Nanobody variants against a Streptosporangiaceae peptidase inhibitor of family I36

The target was a peptidase inhibitor of family I36 from Streptosporangiaceae.

Target sequence: MSVRRGARLVSLAALAGAAALSLAPQTARAAVEDCKPGSICAWSGYNYTGTMTYLSPGSGCVRPPFPILSIKNTFGSPGIPAVAAVYGSAGCTGPIIGGVGAGAGIPFLPQPGVSVFLAW

Starting nanobody sequence: QVQLVESGGALVQPGGSLRLSCAASGFTHDFLVMRWYRQAPGKEREWVAGINIGRPRTSYEDSVKGRFTISRDDARNTVYLQMNSLKPEDTAVYYCAALLLDPGPTLILKDYWGQGTQVTVSS

The predicted pose of the binder on its target:
């Protein structure tokens, strides 16, 4: 049955060398463009997909309204160290699982981010 | 070697005040943020307050707003937490933490922690 999943094909032999492609990856591109320039945005899905929220600079440790799987910092001001640190534990504790400075993004956080420290 | 040393923890009655200090040493470049955390027995550590070093901006967890004030003394590389109107719920080990951006070809964020100082609010 699931394999159903697709297993497509188990075989996929016709997919040799292309296994990753037949999926429908269209949603990612539109989501990142929803992030207003000069903002820090985080998403519930990988690759900037799913539900998006803004994270407010200068708020210290914030808890996003949902666990996040991607994050983008669209600040473009040189010389301002606008950095967001993403944590896999609540309260901005434990190991940092990702960090984004101005202009950077992480499309695939290694685990769900549950708190973010906004360091400016 | 970066070291953070907290001091000022004590036993105090409800409604009382304390001032905690965090002395930082051994760093070769400035921290981005100095923060206070606390951990009550049997609970997870939680963030309490933070102060940006380069731009003096402070932030607080909701339960301490209006009661706690974070501040810094650049001349001594020291951060303070003034705690007023203390409640039994504030009983915890308080930790100072520093978030450092390691300068280099890649962005590396590191947290450094002190050993903690005990605050007990009890009649």
């Amino acid at each position: 049955m699931s394999v159903r999943r697709g297993a497509r094909l188990v075989s996929l032999a016709a997919l040799a060398g292309a296994a990753a492609l037949s999926l429908a990856p269209q949603t990612a591109r539109a989501a990142v463009e929803d992030c207003k320039p000069g903002s820090i945005c985080a998403w519930s899905g990988y690759n900037y997909t799913g539900t998006m929220t803004y994270l407010s600079p200068g708020s210290g440790c914030v808890r996003p309204p949902f666990p996040i799987l991607s994050i983008k910092n669209t600040f473009g001001s040189p010389g301002i160290p606008a950095v967001a640190a993403v944590y896999g534990s609540a309260g901005c504790t434990g190991p940092i699982i990702g960090g984004v400075g101005a202009g950077a993004g992480i499309p695939f956080l290694p685990q769900p981010g549950v708190s973010v420290f906004l360091a400016w | 070697q970066v070291q953070l040393v907290e001091s000022g923890g004590a036993l105090v009655q409800p409604g009382g005040s304390l001032r905690l200090s965090c002395a930082a040493s051994g760093f070769t470049h400035d921290f981005l943020v100095m923060r206070w955390y606390r951990q009550a027995p049997g609970k997870e550590r939680e963030w309490v307050a933070g102060i940006n070093i380069g731009r003096p901006r402070t932030s607080y967890e909701d339960s301490v707003k209006g009661r706690f004030t974070i501040s810094r003394d650049d001349a001594r590389n020291t951060v303070y937490l003034q705690m007023n109107s203390l409640k039994p719920e504030d009983t915890a080990v308080y930790y100072c933490a520093a978030l450092l951006l390691d300068p280099g070809p890649t962005l590396i964020l590191k947290d450094y922690w002190g050993q903690g100082t005990q605050v007990t609010v009890s009649s």

All structures and outcomes below were predicted by a structural model and, however plausible, have not been verified by measurement.

(1) The first replacement, F31I, exchanged an aromatic side chain in the binder's CDR1 for a smaller, branched one. F31 had no stable contact with the target. The variant was predicted to bind more tightly than the starting nanobody and became the parent sequence. I31 made no stable contact either, so the contacts did not explain the gain.

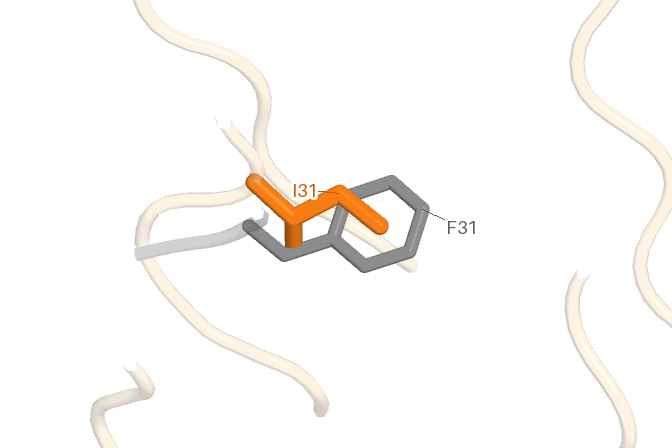
F31I, with the old side chain in gray and the new one in orange; target residues, blue in close-ups, are too distant to be drawn here. Dashes in these pictures mark polar contacts in a single prediction; the text counts only contacts that most of the models share.

(2) L99I altered a CDR3 leucine that lightly brushed target A85, Y87 and I96. This variant ranked lower than the parent sequence and was set aside. I99 rested against target I96 and F117, but binder L107 lost its contacts with target G99 and V100. Isoleucine branches closer to the backbone than leucine, and that difference in shape may have shifted the rest of the loop.

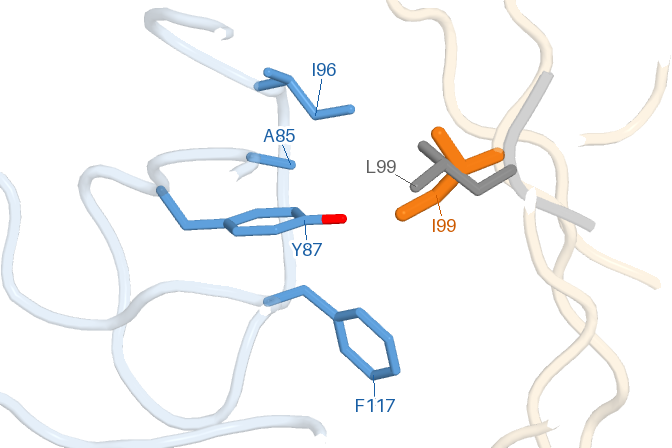
L99I, with target A85, Y87, I96 and F117.

(3) N52R+P103W combined replacements in CDR2 and CDR3. N52 lay against target A119 and hydrogen-bonded to the backbone of target W120, whereas P103 had no lasting contact. The pair was expected to enhance affinity, and both replacements were carried forward. R52 hydrogen-bonded to the backbone of target P81 and lay against target W120, while W103 made no lasting contact. Arginine's reach and its ability to lie along an aromatic ring may have suited this site, although neither replacement was tested alone.

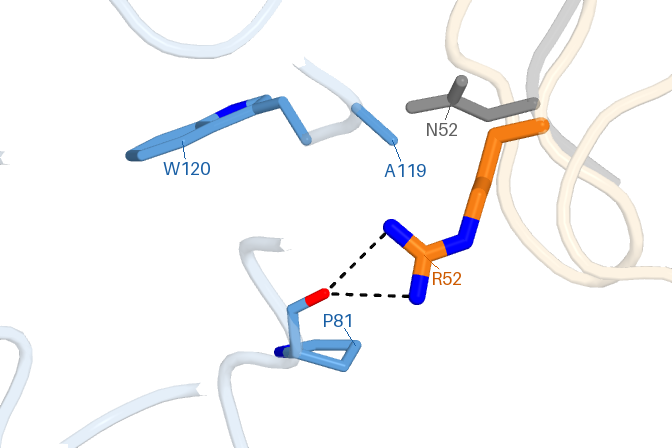
N52R, with target P81, A119 and W120.

(4) L32F+L99T changed two binder leucines: L32 in CDR1, which contacted target V83, and L99, which grazed target A85, Y87, I96 and F117. The variant was predicted to bind much more weakly, and the parent sequence was kept. F32 reached target A119 as well as V83, but T99 retained only a marginal contact with target I96. A short, polar threonine may have fitted this largely hydrophobic patch poorly, or phenylalanine may have been too bulky at position 32; the two effects could not be separated.

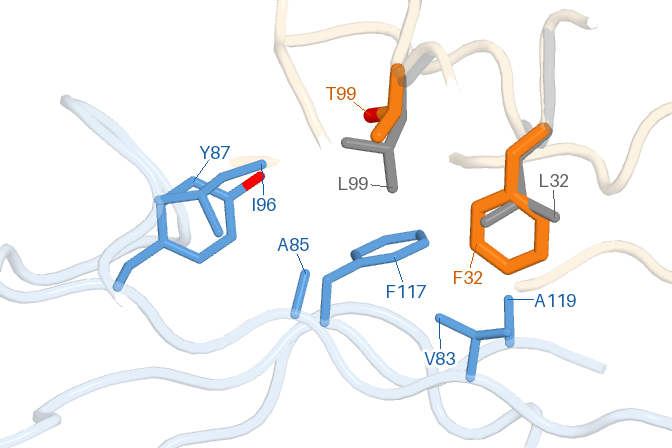
L32F+L99T, with target V83, A85, Y87, I96, F117 and A119.

(5) R35I+R57G replaced two binder arginines. R35 in CDR1 hydrogen-bonded to target Y87 and lay against F117, and R57 in CDR2 leaned on target W120. By the model, this variant was far less likely to bind, and it was dropped. I35 still met target F117 but could not form the hydrogen bond, and G57 only skimmed target W120. Binder D111 also lost its hydrogen bond and packing with target Y87. This suggested that R35 helped hold D111 in place, though the glycine may have added to the loss.

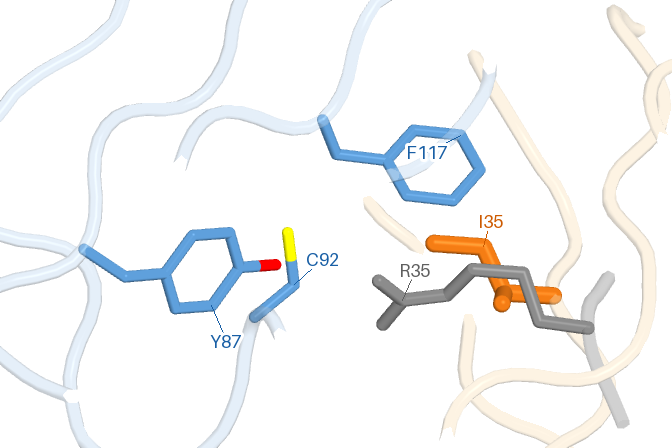
R35I, with target Y87, C92 and F117.

(6) L99E put a carboxylate in place of the CDR3 leucine that sat loosely beside target A85, Y87, I96 and F117. The replacement was expected to reduce affinity sharply and was not kept. The model could not place this variant on the target with confidence, so no new contacts could be assigned. The cost of burying a charge among mostly nonpolar side chains was a plausible cause.

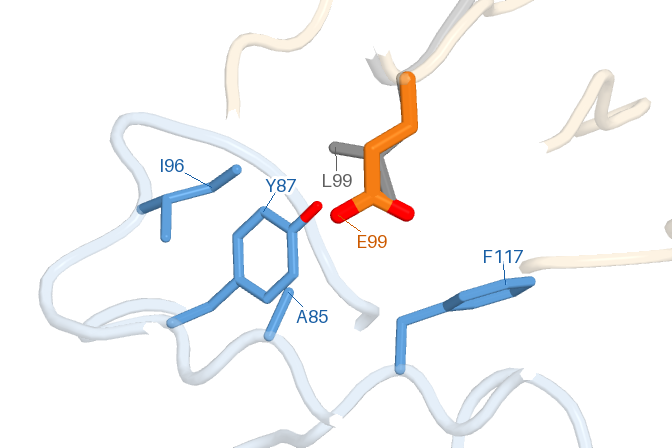
L99E, with target A85, Y87, I96 and F117.

(7) L101V shortened a CDR3 side chain that had no persistent contact with the target. The variant ranked higher and became the parent sequence. V101 likewise made no persistent contact, but nearby binder W103 now settled against target V83. The benefit was therefore probably indirect, perhaps through a loop conformation that brought the tryptophan onto the hydrophobic surface.

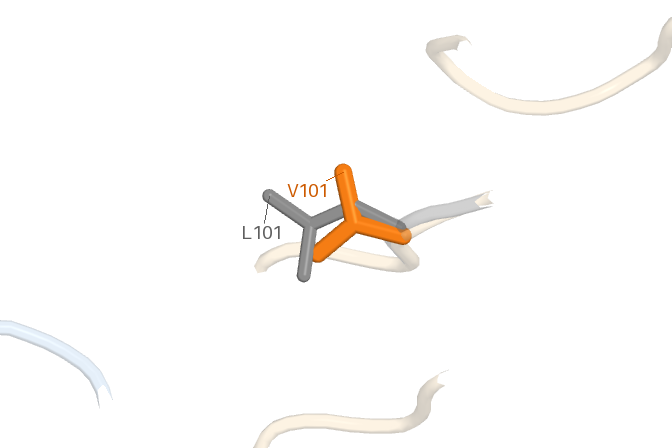
L101V, with no target residue near enough to be drawn.

(8) S59Y+D111H altered CDR2 and CDR3 together. Binder S59 had only glancing contacts with target G58, S59 and G60, while binder D111 sat against target Y87 and hydrogen-bonded to it. Much weaker binding was predicted, so the parent sequence stood. Y59 contacted target G58, G60 and F117 and hydrogen-bonded to the backbone of W120. H111, however, lost the bond to target Y87 and only brushed Y87, C92 and I96, and binder R52 no longer lay against target W120. These losses may have outweighed the tyrosine's new contacts, but either replacement could have been responsible.

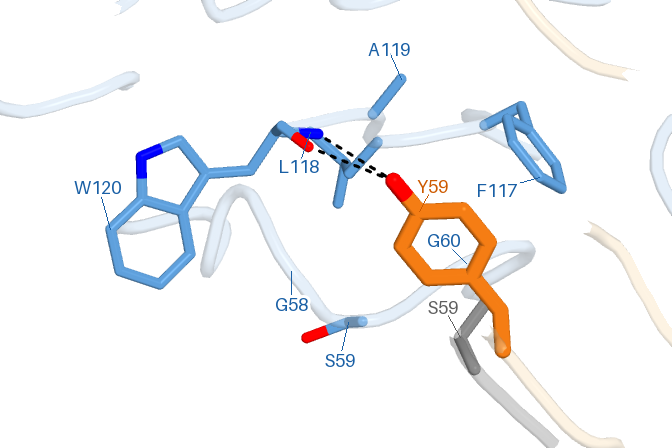
Binder S59Y, with target G58, S59, G60, F117, L118, A119 and W120.

(9) L107P introduced proline at a CDR3 position where leucine rested on target G99 and V100. By the model, the variant was less likely to bind, and it was not carried forward. P107 lost both contacts and made only a faint one with target G101. Proline probably lacked the reach to cover this target strand, and its ring may also have constrained the loop backbone.

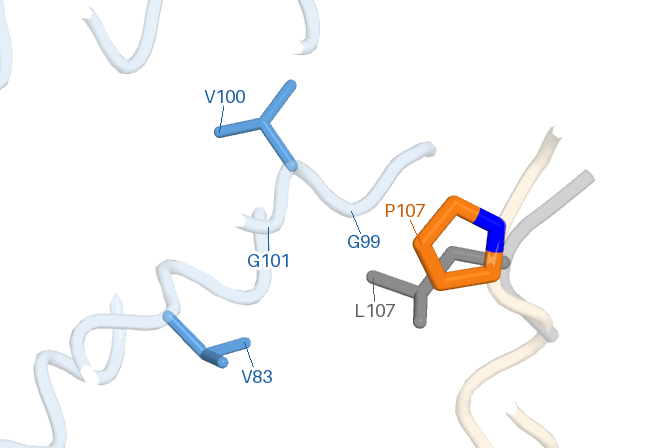
L107P, with target V83, G99, V100 and G101.

(10) L32K placed lysine in CDR1, where leucine contacted target V83 and A119. The variant ranked far lower than the parent sequence and was discarded. K32 found no stable partner, and binder R52 lost its hydrogen bond to the backbone of target P81, although binder L109 gained a contact with target G99. Valine and alanine offer nothing to offset a charge, which probably kept the lysine away from that surface.

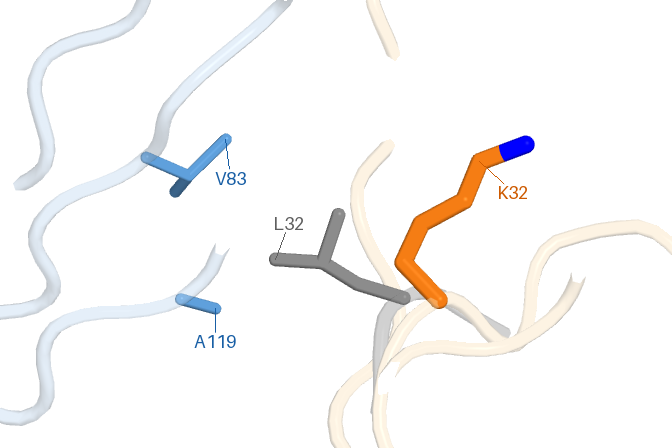
L32K, with target V83 and A119.

(11) R57K exchanged one long, basic side chain for another at the CDR2 position that leaned on target W120. Predicted affinity was essentially unchanged, and the parent sequence retained arginine. K57 made the same contact, suggesting that this interaction did not specifically require the guanidinium group of arginine.

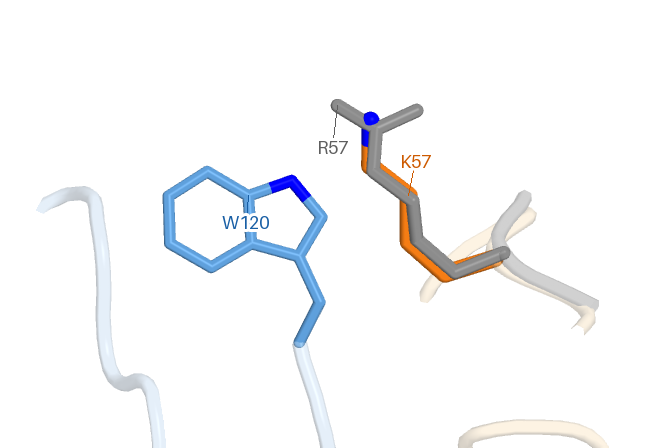
R57K, with target W120.

(12) L99F enlarged the CDR3 leucine, which in this parent sequence lay just within reach of target A85, Y87 and I96. A large reduction in affinity was expected, and leucine was retained. F99 pressed against all three residues and target F117, but binder W103 lost target V83 and binder L109 lost target I96. The ring apparently made its contacts at the expense of other CDR3 residues. Together with the isoleucine, threonine and glutamate variants, this suggested that the site favored leucine's shape as well as its hydrophobicity.

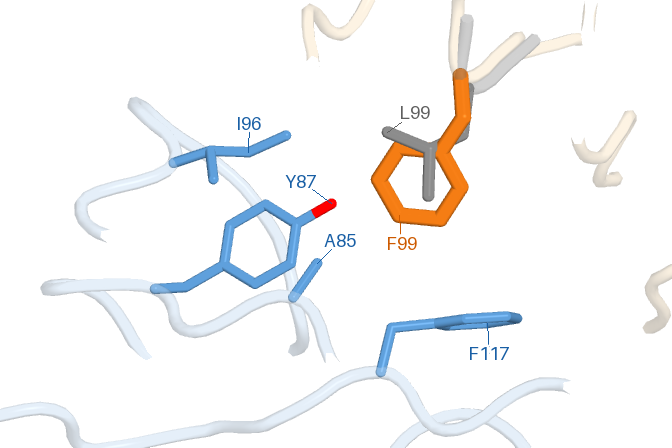
L99F, with target A85, Y87, I96 and F117.

(13) K110Y substituted tyrosine for a CDR3 lysine that grazed target I96. The variant ranked about level with the parent sequence and was not adopted. Y110 had the same slight contact, so this position probably contributed little to the interface with either side chain.

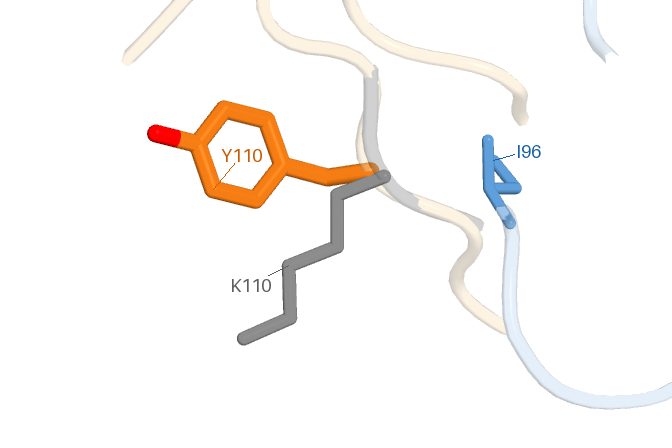
K110Y, with target I96.

(14) R35G+R52G put glycine into both CDR1 and CDR2. R35 hydrogen-bonded to target Y87 and contacted F117, while R52 hydrogen-bonded to the backbone of target P81 and contacted W120. The variant was predicted to bind far more weakly, and both arginines were kept. Neither glycine held a contact with the target, and binder framework residue Y37 lost its contact with target T93. Removing two side chains that each supplied packing and a hydrogen bond probably explained the loss, though their shares were unresolved.

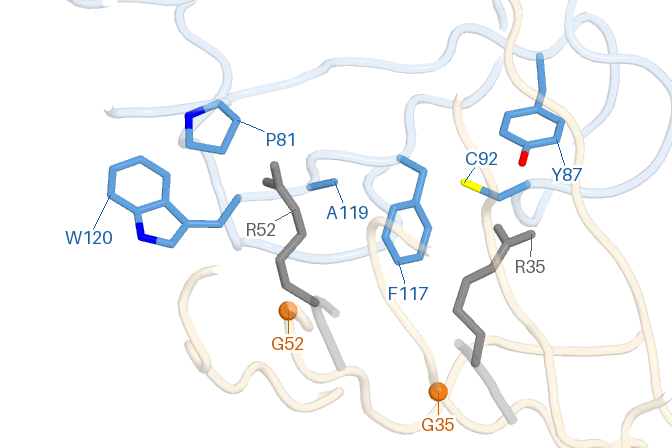
R35G+R52G, with target P81, Y87, C92, F117, A119 and W120.

(15) V33F enlarged a CDR1 valine that sat against target F117. This replacement was expected to reduce affinity and was left out. F33 contacted target A119 in addition to F117, and binder framework residue R45 gained a contact with target T93. The added contacts did not account for the result, although the ring may have been crowded in a space suited to valine.

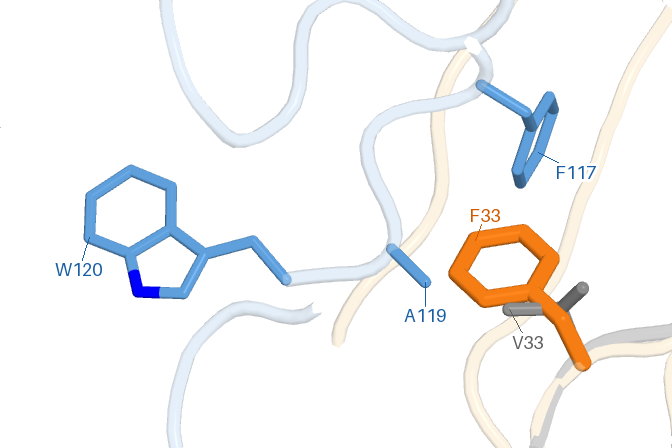
V33F, with target F117, A119 and W120.

(16) R35V+R57T introduced two short, branched side chains in place of R35, the partner of target Y87 and F117, and R57, which lay against target W120. The variant ranked far lower, leaving the parent sequence unchanged. V35 still contacted target F117, T57 still contacted target W120, and binder R45 gained target T93. Yet target Y87 lost its hydrogen bond from binder position 35, along with both the bond and the packing from binder D111. The same pattern in R35I+R57G pointed to R35 as the likelier cause, although it was never replaced alone.

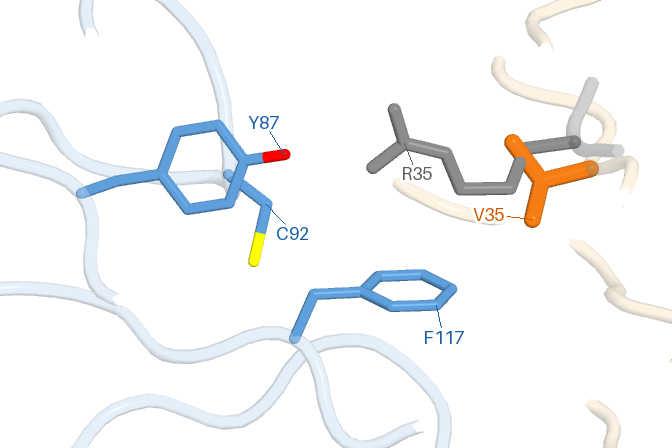
R35V, with target Y87, C92 and F117.

The best design overall was variant 7, which carried F31I+N52R+L101V+P103W. It ranked far higher than the starting nanobody, and its interface was predicted with confidence.

Final nanobody sequence: QVQLVESGGALVQPGGSLRLSCAASGFTHDILVMRWYRQAPGKEREWVAGIRIGRPRTSYEDSVKGRFTISRDDARNTVYLQMNSLKPEDTAVYYCAALLVDWGPTLILKDYWGQGTQVTVSS

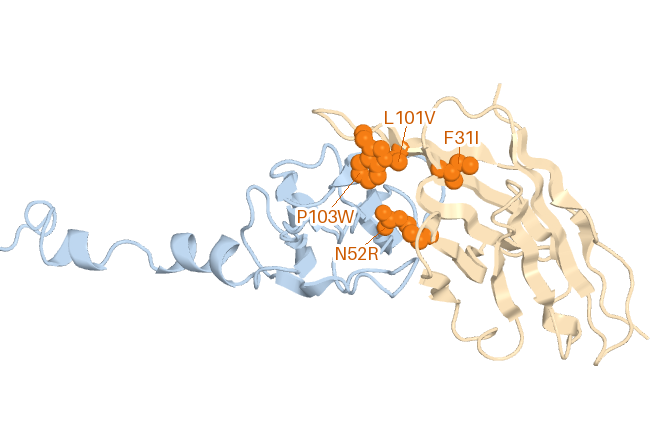
The final complex, with the target in pale blue, the binder in pale orange and the side chains that differ from the start as orange spheres.

The predictions favored a binder that combined a few hydrogen bonds with closely fitted nonpolar contacts on the target's strands. Binder R35 and D111 both bonded to target Y87, and every variant that replaced either ranked far lower, though always with a second replacement present. Long, basic side chains surrounded target W120: binder R52 also bonded to the backbone of target P81, binder R55 touched both residues, and position 57 accepted arginine or lysine. Two framework aromatics were never varied, Y37 against target C92 and T93, and W47 against target G60, C61 and F117.

On the hydrophobic surface, the model favored aliphatic binder residues of moderate size: L32 against target V83 and A119, V33 against target F117, and L107 against target G99 and V100. Binder L109 covered target A85 and I96, and binder W103 reached target V83 once position 101 was valine. Leucine was preferred at binder position 99 despite its light contacts. The predictions argued against charge at positions 32 and 99, aromatic bulk at 33 and 99, proline at 107, and giving up the hydrogen bonds to target Y87, even in exchange for new contacts elsewhere.